# Mutating a minibinder against an NFACT RNA-binding domain

The starting design is a 94-residue minibinder with a long N-terminal loop followed by helices. Its target is an NFACT RNA-binding domain-containing protein from a viral metagenome, possibly just one domain of it.

Target: MYTEKFNDKYTILVGRTQEQNQAIVSRTKKMNQNALWFHVGNGFSSPHGILYDNTKHTATKYDKDAIIRAAGLVKQFSKESIKSLHAITVEYIPIKYVETTDVPGLVHLKKTPNKIVI

Starting design: QRLYRAGGAGDGGEETPLEKLLGPSEEMNKAVGILKQYLVSNEEEDDEEEVLQKIGKLNPSLKEYYLSDPTFQKVFAYIAQYEKEMKREKRLEQ

Predicted complex (target, then binder):
């Protein structure tokens, strides 16, 4: 599991193994349903990324630079074909809207996610 | 419903068909980037032809590449359709 503190306020998690990506959504939802979940868009595969305010689990507003950093890390740990793109779309949404499926590591969303190009 | 598949560098997952199309071509990677930047700023539910015409006015070289590269045509169509469907779903949620 890649783990980074950002500005002493945020924690960013990125799945690095199949097992980590299979567990990260369910574990994060139990800890903090307001955490942001991140994934590369447009049908590409991607590590699951998480951003949360580690000082206040009720926080629903996130600083833009933290969102940019989390999206960049998800891109950085993506496959080479994705990481080498000059710009990609990364999608993010509160994890309460992310639902696991019967297939480990495969999720769907209850709502249309936000997107950022990086 | 759209599905989001886990997969990253060195985790042993297979590439999706779209990922295979993106090979190491710098021209492809730049063109995809220009397309994505345009689609983020475009609020309309444009289809592939409308996107191509509008982006072609802003970036004629990209339209020329689209016309000359069948692989980019497939990538373009996929991304344009994906964004149209996402914009439609967002509109219907509101």
């Amino acid at each position: 599991m890649y783990t980074e503190k950002f500005n002493d306020k945020y924690t960013i998690l990125v799945g690095r193994t199949q097992e980590q990506n299979q567990a990260i959504v369910s574990r994060t939802k139990k800890m903090n349903q307001n955490a942001l979940w991140f994934h590369v868009g447009n049908g590409f595969s991607s590590p699951h990324g998480i951003l949360y305010d580690n000082t206040k689990h009720t926080a629903t507003k996130y600083d833009k630079d933290a969102i940019i950093r989390a999206a960049g890390l998800v891109k950085q740990f993506s496959k080479e074909s994705i990481k080498s793109l000059h710009a990609i779309t990364v999608e993010y949404i509160p994890i309460k809207y992310v639902e696991t499926t019967d297939v480990p590591g495969l999720v769907h969303l209850k709502k249309t996610p936000n997107k950022i190009v990086i | 419903q759209r599905l989001y598949r886990a997969g990253g560098a060195g985790d042993g997952g297979e590439e999706t068909p779209l990922e295979k199309l993106l090979g190491p071509s710098e021209e492809m990677n730049k063109a995809v980037g220009i397309l994505k930047q345009y689609l983020v700023s475009n609020e309309e539910e444009d289809d592939e032809e409308e996107v191509l015409q509008k982006i072609g006015k802003l970036n004629p070289s990209l339209k020329e590449y689209y016309l000359s590269d069948p692989t980019f045509q497939k990538v373009f169509a996929y991304i344009a359709q994906y964004e149209k469907e996402m914009k439609r779903e967002k509109r219907l949620e509101q």

The binder's loop runs past target H39, S46 and L106. Helix 1 rests on target F44, helix 2 lies along L85 to I88, and helix 5 reaches T112 and K115.

All structures and effects on binding described here are computed, with no laboratory measurement behind them. Mutations are always in the binder, and each variant is compared with the parent sequence, the best design so far.

## E14P/M86L

Which binds more tightly, E14P/M86L or the parent sequence?

Prediction: The parent sequence. Its loop residue E14 makes a backbone hydrogen bond to target K79, and M86 in helix 5 packs against target T112 and P113. Proline restricts the backbone and might disturb the loop, but the variant has no reliable pose and the mutations cannot be separated.

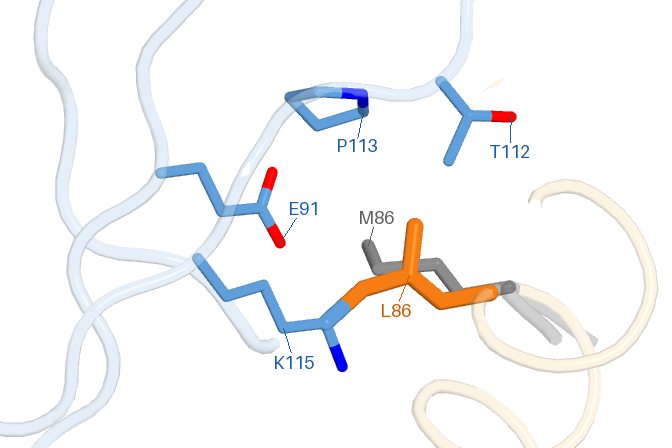
M86L, with the old side chain gray, the new one orange, and target E91, T112, P113 and K115 blue. The close-ups each come from a single predicted structure, whose polar contacts are dashed; the description keeps to bonds found in a majority of the models.

## A9V/E93M

Could A9V/E93M weaken the interaction?

Prediction: Yes, it likely does. Loop residue A9 pairs backbones with target F77, while E93 in helix 5 hydrogen-bonds to target T112. Methionine cannot replace those side-chain bonds, though either mutation could be responsible and the variant's placement is uncertain.

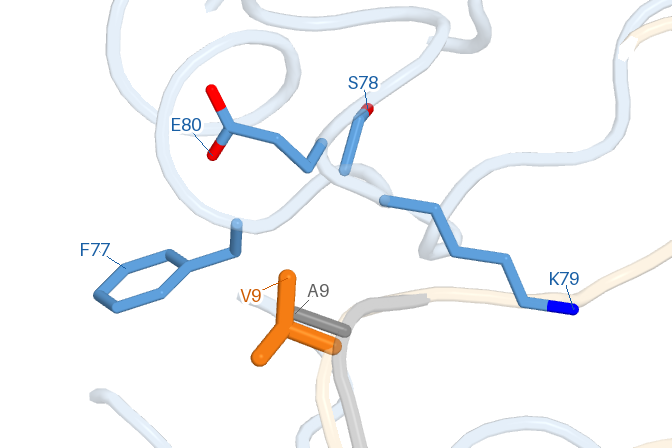
A9V beside target F77, S78, K79 and E80.

## S41Q/M86L

Weaker or stronger: the binder with S41Q/M86L?

Prediction: Much stronger. Position 41 in helix 2 has no lasting target contact before or after, and L86 only grazes target E91, T112 and P113. Elsewhere, binder N29 gains packing on target S84 and a backbone hydrogen bond with target H86, while contacts with target V117 and K111 lapse. Helix 2 may seat better, but neither mutation can be credited alone. Both enter the parent sequence.

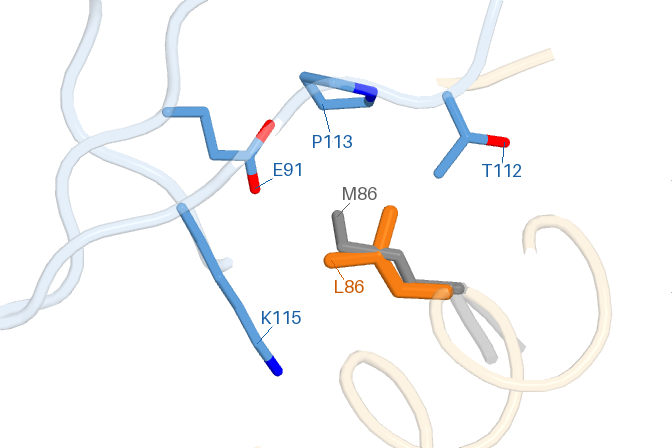
M86L near target E91, T112, P113 and K115.

## A9S/G33W

Which binds more tightly, A9S/G33W or the parent sequence?

Prediction: The parent sequence, by far. S9 keeps the backbone bond to target F77. In helix 2, G33 only brushes the target, whereas W33 presses against target V40, N42, F44, L85, I88 and T89. Binder N29 loses its recent gains and V32 leaves target L85, so the large ring may displace the helix, though A9S could contribute.

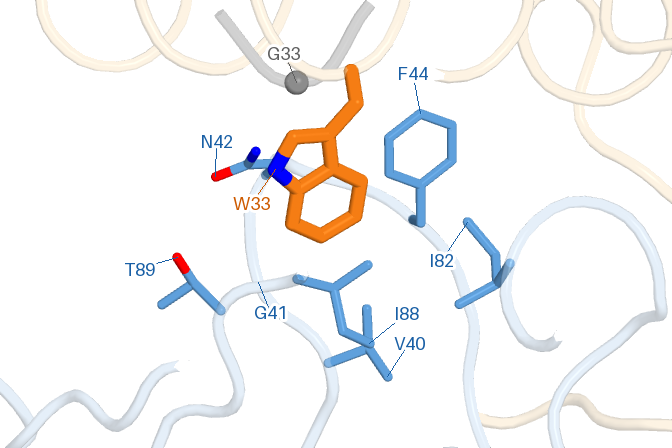
G33W among target V40, N42, F44, I88 and T89, with the old binder laid onto the new pose.

## A9W

Could A9W weaken the interaction?

Prediction: Yes, probably severely. Tryptophan trades the backbone bond to target F77 for packing on target R16, T17 and P47. Binder E19 also leaves target I82, and N29 loses its bond to target H86. The bulk appears to reroute the loop.

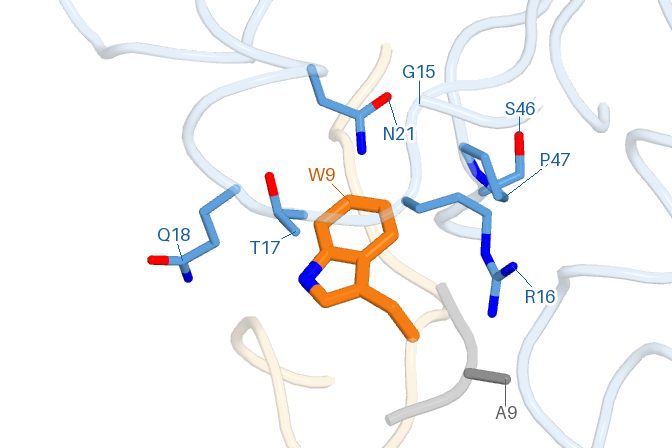
A9W near target R16, T17, Q18 and P47.

## E89Q/E93S

Weaker or stronger: the binder with E89Q/E93S?

Prediction: Much weaker. In the parent's helix 5, E89 skims target T112 and E93 hydrogen-bonds to its side chain and backbone. The pair removes two negative charges near target K111, which may matter, but no dependable pose emerges.

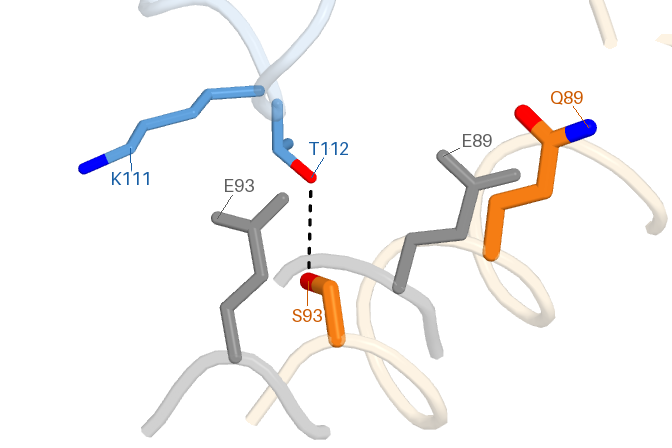
E89Q and E93S beside target K111 and T112.

## R5E

Which binds more tightly, R5E or the parent sequence?

Prediction: The parent sequence, by a wide margin. Loop residue R5 bonds through its backbone to target H39 and S46 and packs on target L106. A shorter, oppositely charged side chain may suit this site poorly, although the variant cannot be placed with confidence.

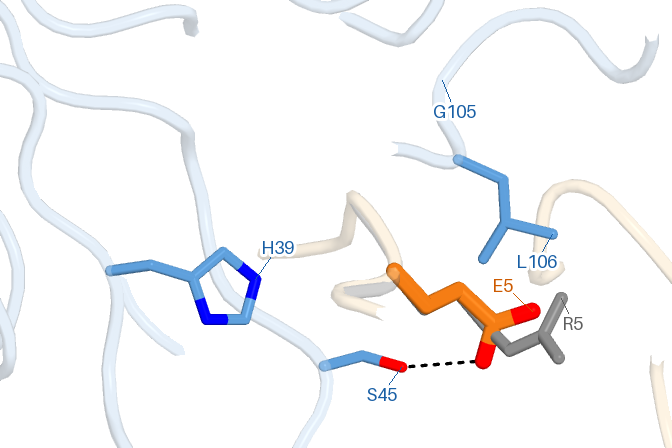
R5E near target H39, S45, G105 and L106.

## E48D

Could E48D weaken the interaction?

Prediction: Yes, it likely does. Neither residue holds a target contact from this helix 3 position, and binder E93 even regains target K111. The contacts do not explain the result; aspartate's lower helix propensity is one possibility.

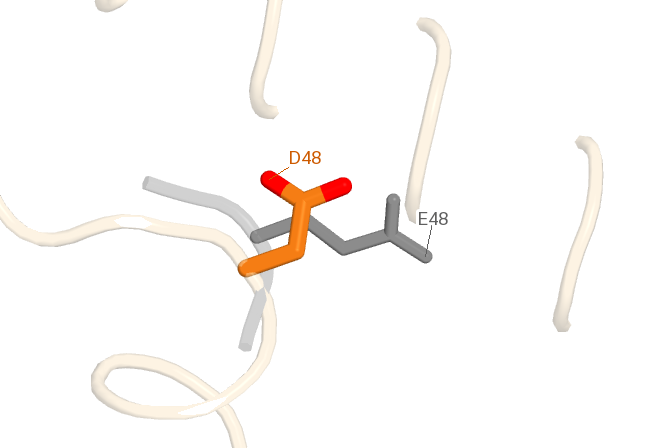
E48D, with no target residue close enough to draw.

## G7I

Weaker or stronger: the binder with G7I?

Prediction: Much weaker. G7 in the loop pairs backbones with target S46. Branched isoleucine needs more room and permits fewer backbone angles, a plausible cause, though its pose remains unresolved.

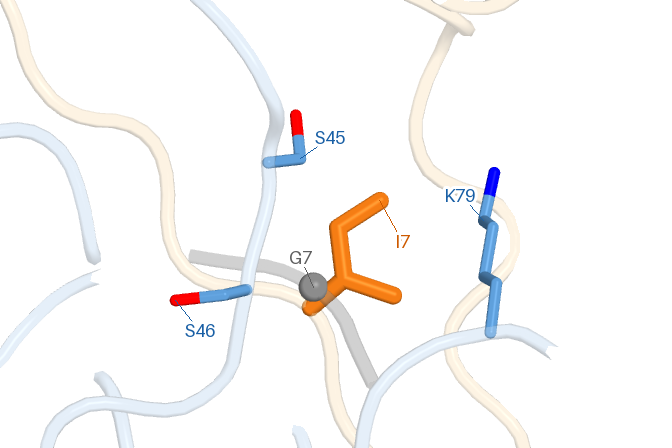
G7I beside target S45, S46 and K79.

## E89Q

Which binds more tightly, E89Q or the parent sequence?

Prediction: The parent sequence, by far. Both side chains just graze target T112, yet distant binder N29 loses its contacts with target S84 and H86. Local contacts offer no explanation, but the negative charge may matter. E89Q could by itself account for the earlier E89Q/E93S result.

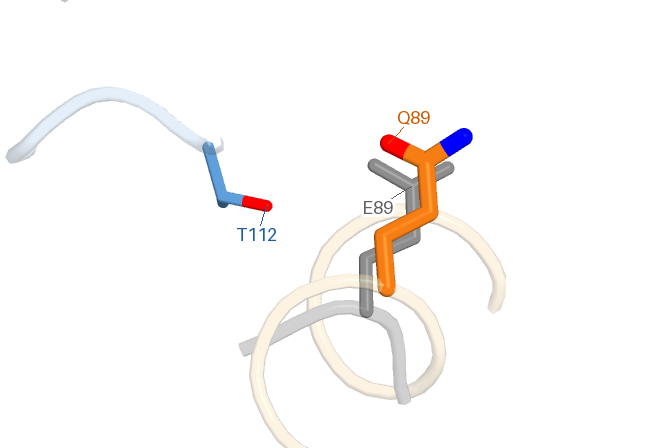
E89Q next to target T112.

## R5L/T16S

Could R5L/T16S weaken the interaction?

Prediction: Yes, probably greatly. L5 keeps arginine's backbone bonds and packing and adds target S45, while loop position 16 stays marginal, near target G43. Binder N29 again loses its bond to target H86. Both substitutions tried at position 5 remove a positive charge, but here T16S may share the blame.

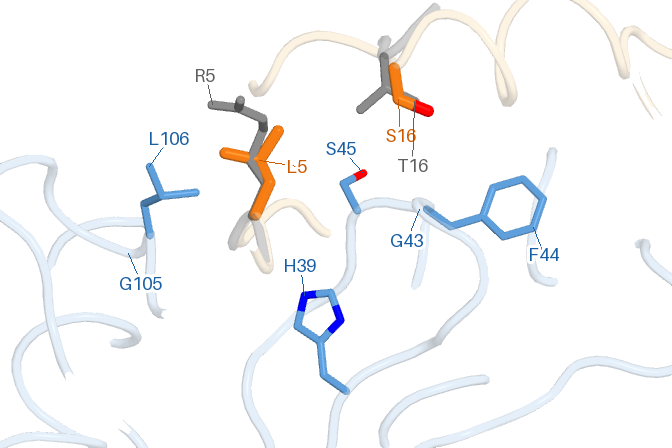
R5L and T16S near target H39, G43, F44, S45 and L106.

## N29S

Weaker or stronger: the binder with N29S?

Prediction: Much weaker. Serine stays against target L85 and hydrogen-bonds to the backbone of target S84, but gives up packing on S84 and the backbone bond with target H86. Asparagine seems to position helix 2 better.

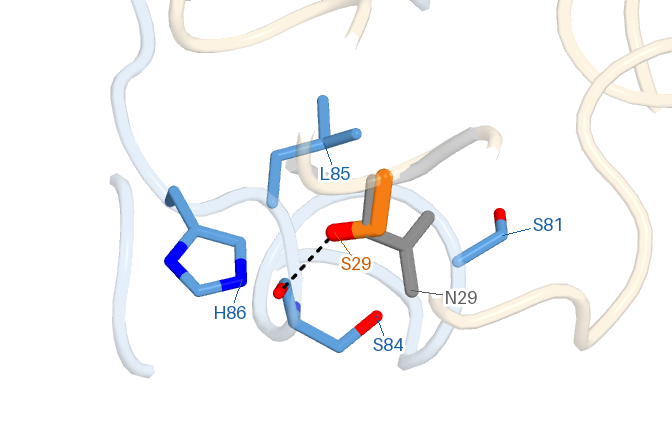
N29S beside target S81, S84, L85 and H86.

## E15D/V40A

Which binds more tightly, E15D/V40A or the parent sequence?

Prediction: The E15D/V40A variant. Loop residue E15 hardly reaches target K79, whereas the shorter D15 forms a salt bridge with it. In helix 2, A40 preserves valine's contact with target V117. The salt bridge is a plausible source of the gain, though it is not tested alone. Both mutations are carried forward.

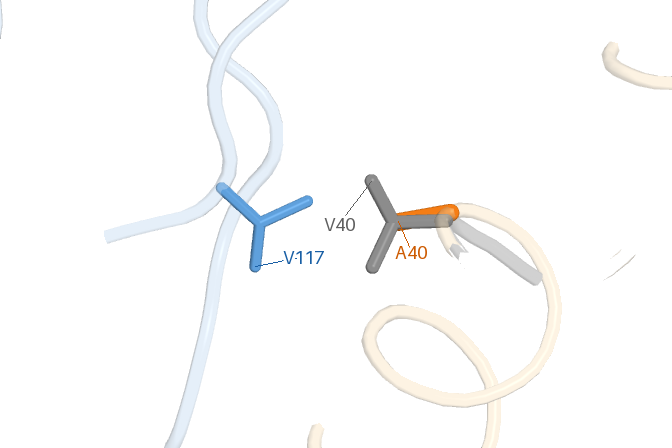
V40A against target V117.

## R2Y/Y4L

Could R2Y/Y4L weaken the interaction?

Prediction: Yes, probably severely. In the parent's loop, R2 is peripheral, but Y4 nestles against target W37, H39 and L109 and hydrogen-bonds to target E91. Leucine lacks both ring and hydroxyl, making Y4L the likelier cause, though the mutations come together and yield no trustworthy pose.

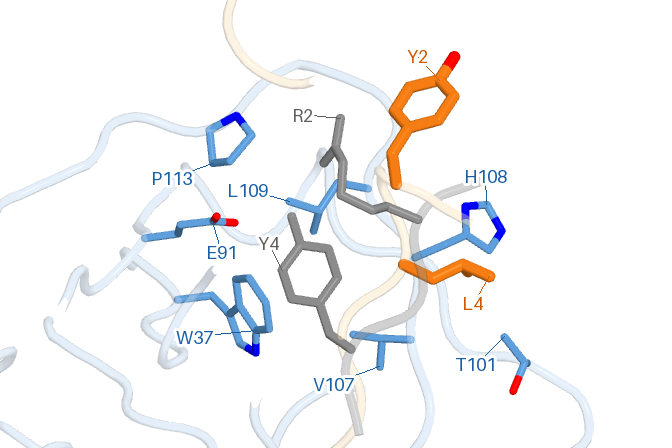
R2Y and Y4L near target W37, E91, H108 and L109, with the variant laid onto the earlier design's pose.

## K36M

Weaker or stronger: the binder with K36M?

Prediction: Stronger. K36 in helix 2 hydrogen-bonds to target N42 and touches target I88. Methionine gives up that bond but packs against target N42, A87 and I88, and binder L86 gains target K115. An uncharged, flexible chain seems to suit this partly hydrophobic patch. K36M joins the parent sequence.

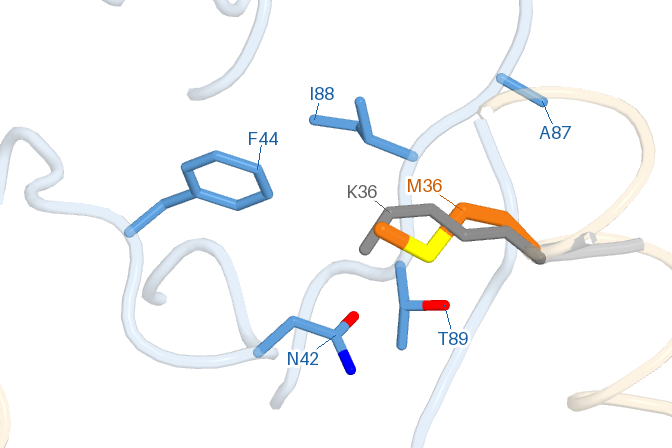
K36M among target N42, F44, A87, I88 and T89.

## L3Y

Which binds more tightly, L3Y or the parent sequence?

Prediction: Neither; they look equivalent. Tyrosine keeps this loop position's contact with target L106 and adds target T101 and H108, to no apparent benefit. The parent sequence keeps L3.

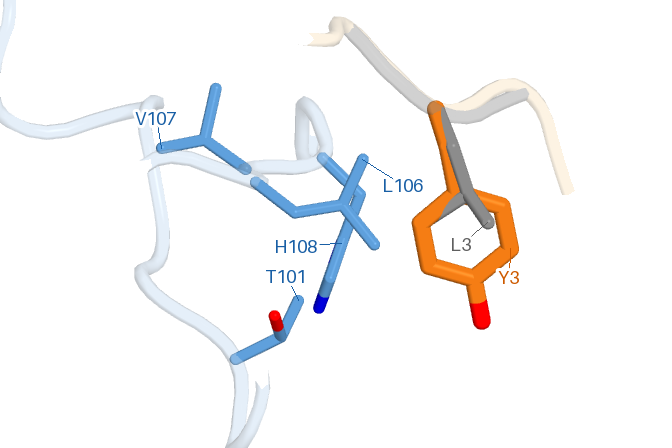
L3Y near target T101, L106, V107 and H108.

## L18Y/E83W

Could L18Y/E83W weaken the interaction?

Prediction: Yes, probably greatly. Y18 in helix 1 rests on target F44, as leucine does. In helix 5, W83 merely packs on target N42, forfeiting glutamate's hydrogen bond to it and its salt bridge with target K115. Binder E19 and N29 also lose their links to target K79 and H86. These polar losses may explain the drop, but neither mutation is isolated.

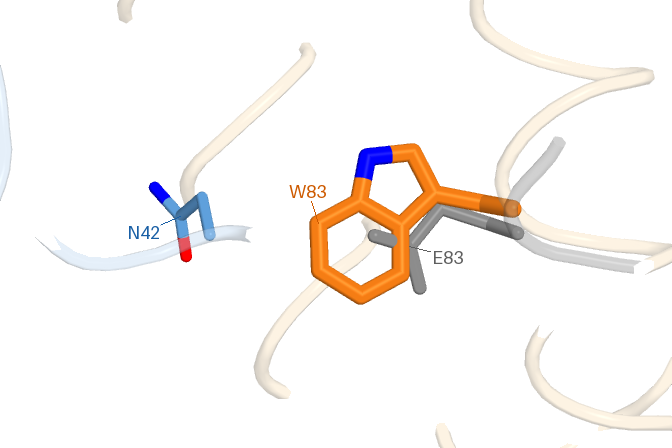
E83W beside target N42, with the old binder laid onto the new pose.

## N29V/L86E

Weaker or stronger: the binder with N29V/L86E?

Prediction: Weaker. V29 packs on target L85 and H86 but, like serine, lacks the backbone bond to H86. Binder E86 gains a salt bridge with target K115, yet leaves target P113 and sits near the like-charged target E91. Binder Y82 also loses its bond to target N42. Either mutation could be costly.

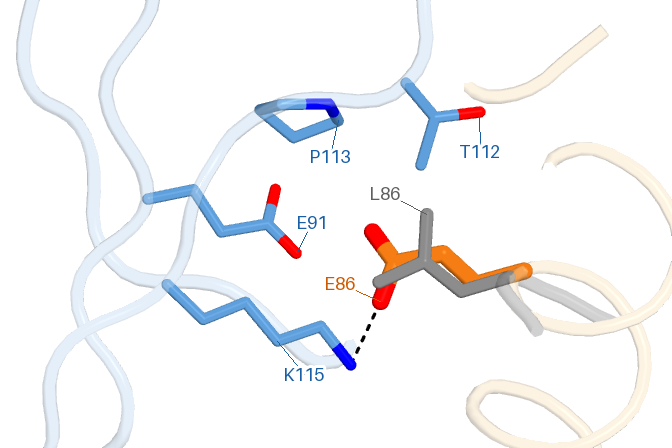
L86E among target E91, T112, P113 and K115.

## What this target wants

The best design carries E15D/K36M/V40A/S41Q/M86L. It has a confidently modelled interface and is predicted to bind much more tightly than the start.

Final design: QRLYRAGGAGDGGEDTPLEKLLGPSEEMNKAVGILMQYLAQNEEEDDEEEVLQKIGKLNPSLKEYYLSDPTFQKVFAYIAQYEKELKREKRLEQ

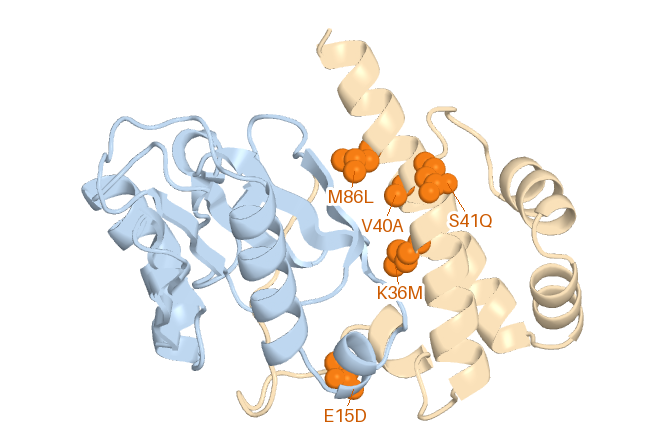
The final complex, target pale blue and binder pale orange, with side chains that differ from the start as orange spheres.

In the binder's loop, the predictions favor tyrosine at 4, facing target W37 and E91, and arginine at 5. Small G7 and A9 suit the backbone pairing with target S46 and F77. Acidic D15 and E19 meet target K79, while hydrophobic L18 and L22 cover target F44.

In helix 2, they favor asparagine at 29 against target S84 to H86, methionine at 36 against target A87 and I88, and probably a small residue at 33. In helix 5, Y82 hydrogen-bonds to target N42 and E91, L86 supplies nonpolar packing, and glutamates at 83 and 93 engage target K115 and T112. E48 and E89 are also preferred despite little or no contact.

The predictions argue against bulk at binder positions 7 and 9, charge reversal at 5, and probably an acid facing target E91. Extra packing alone is no sign of improvement, especially when it costs backbone hydrogen bonds.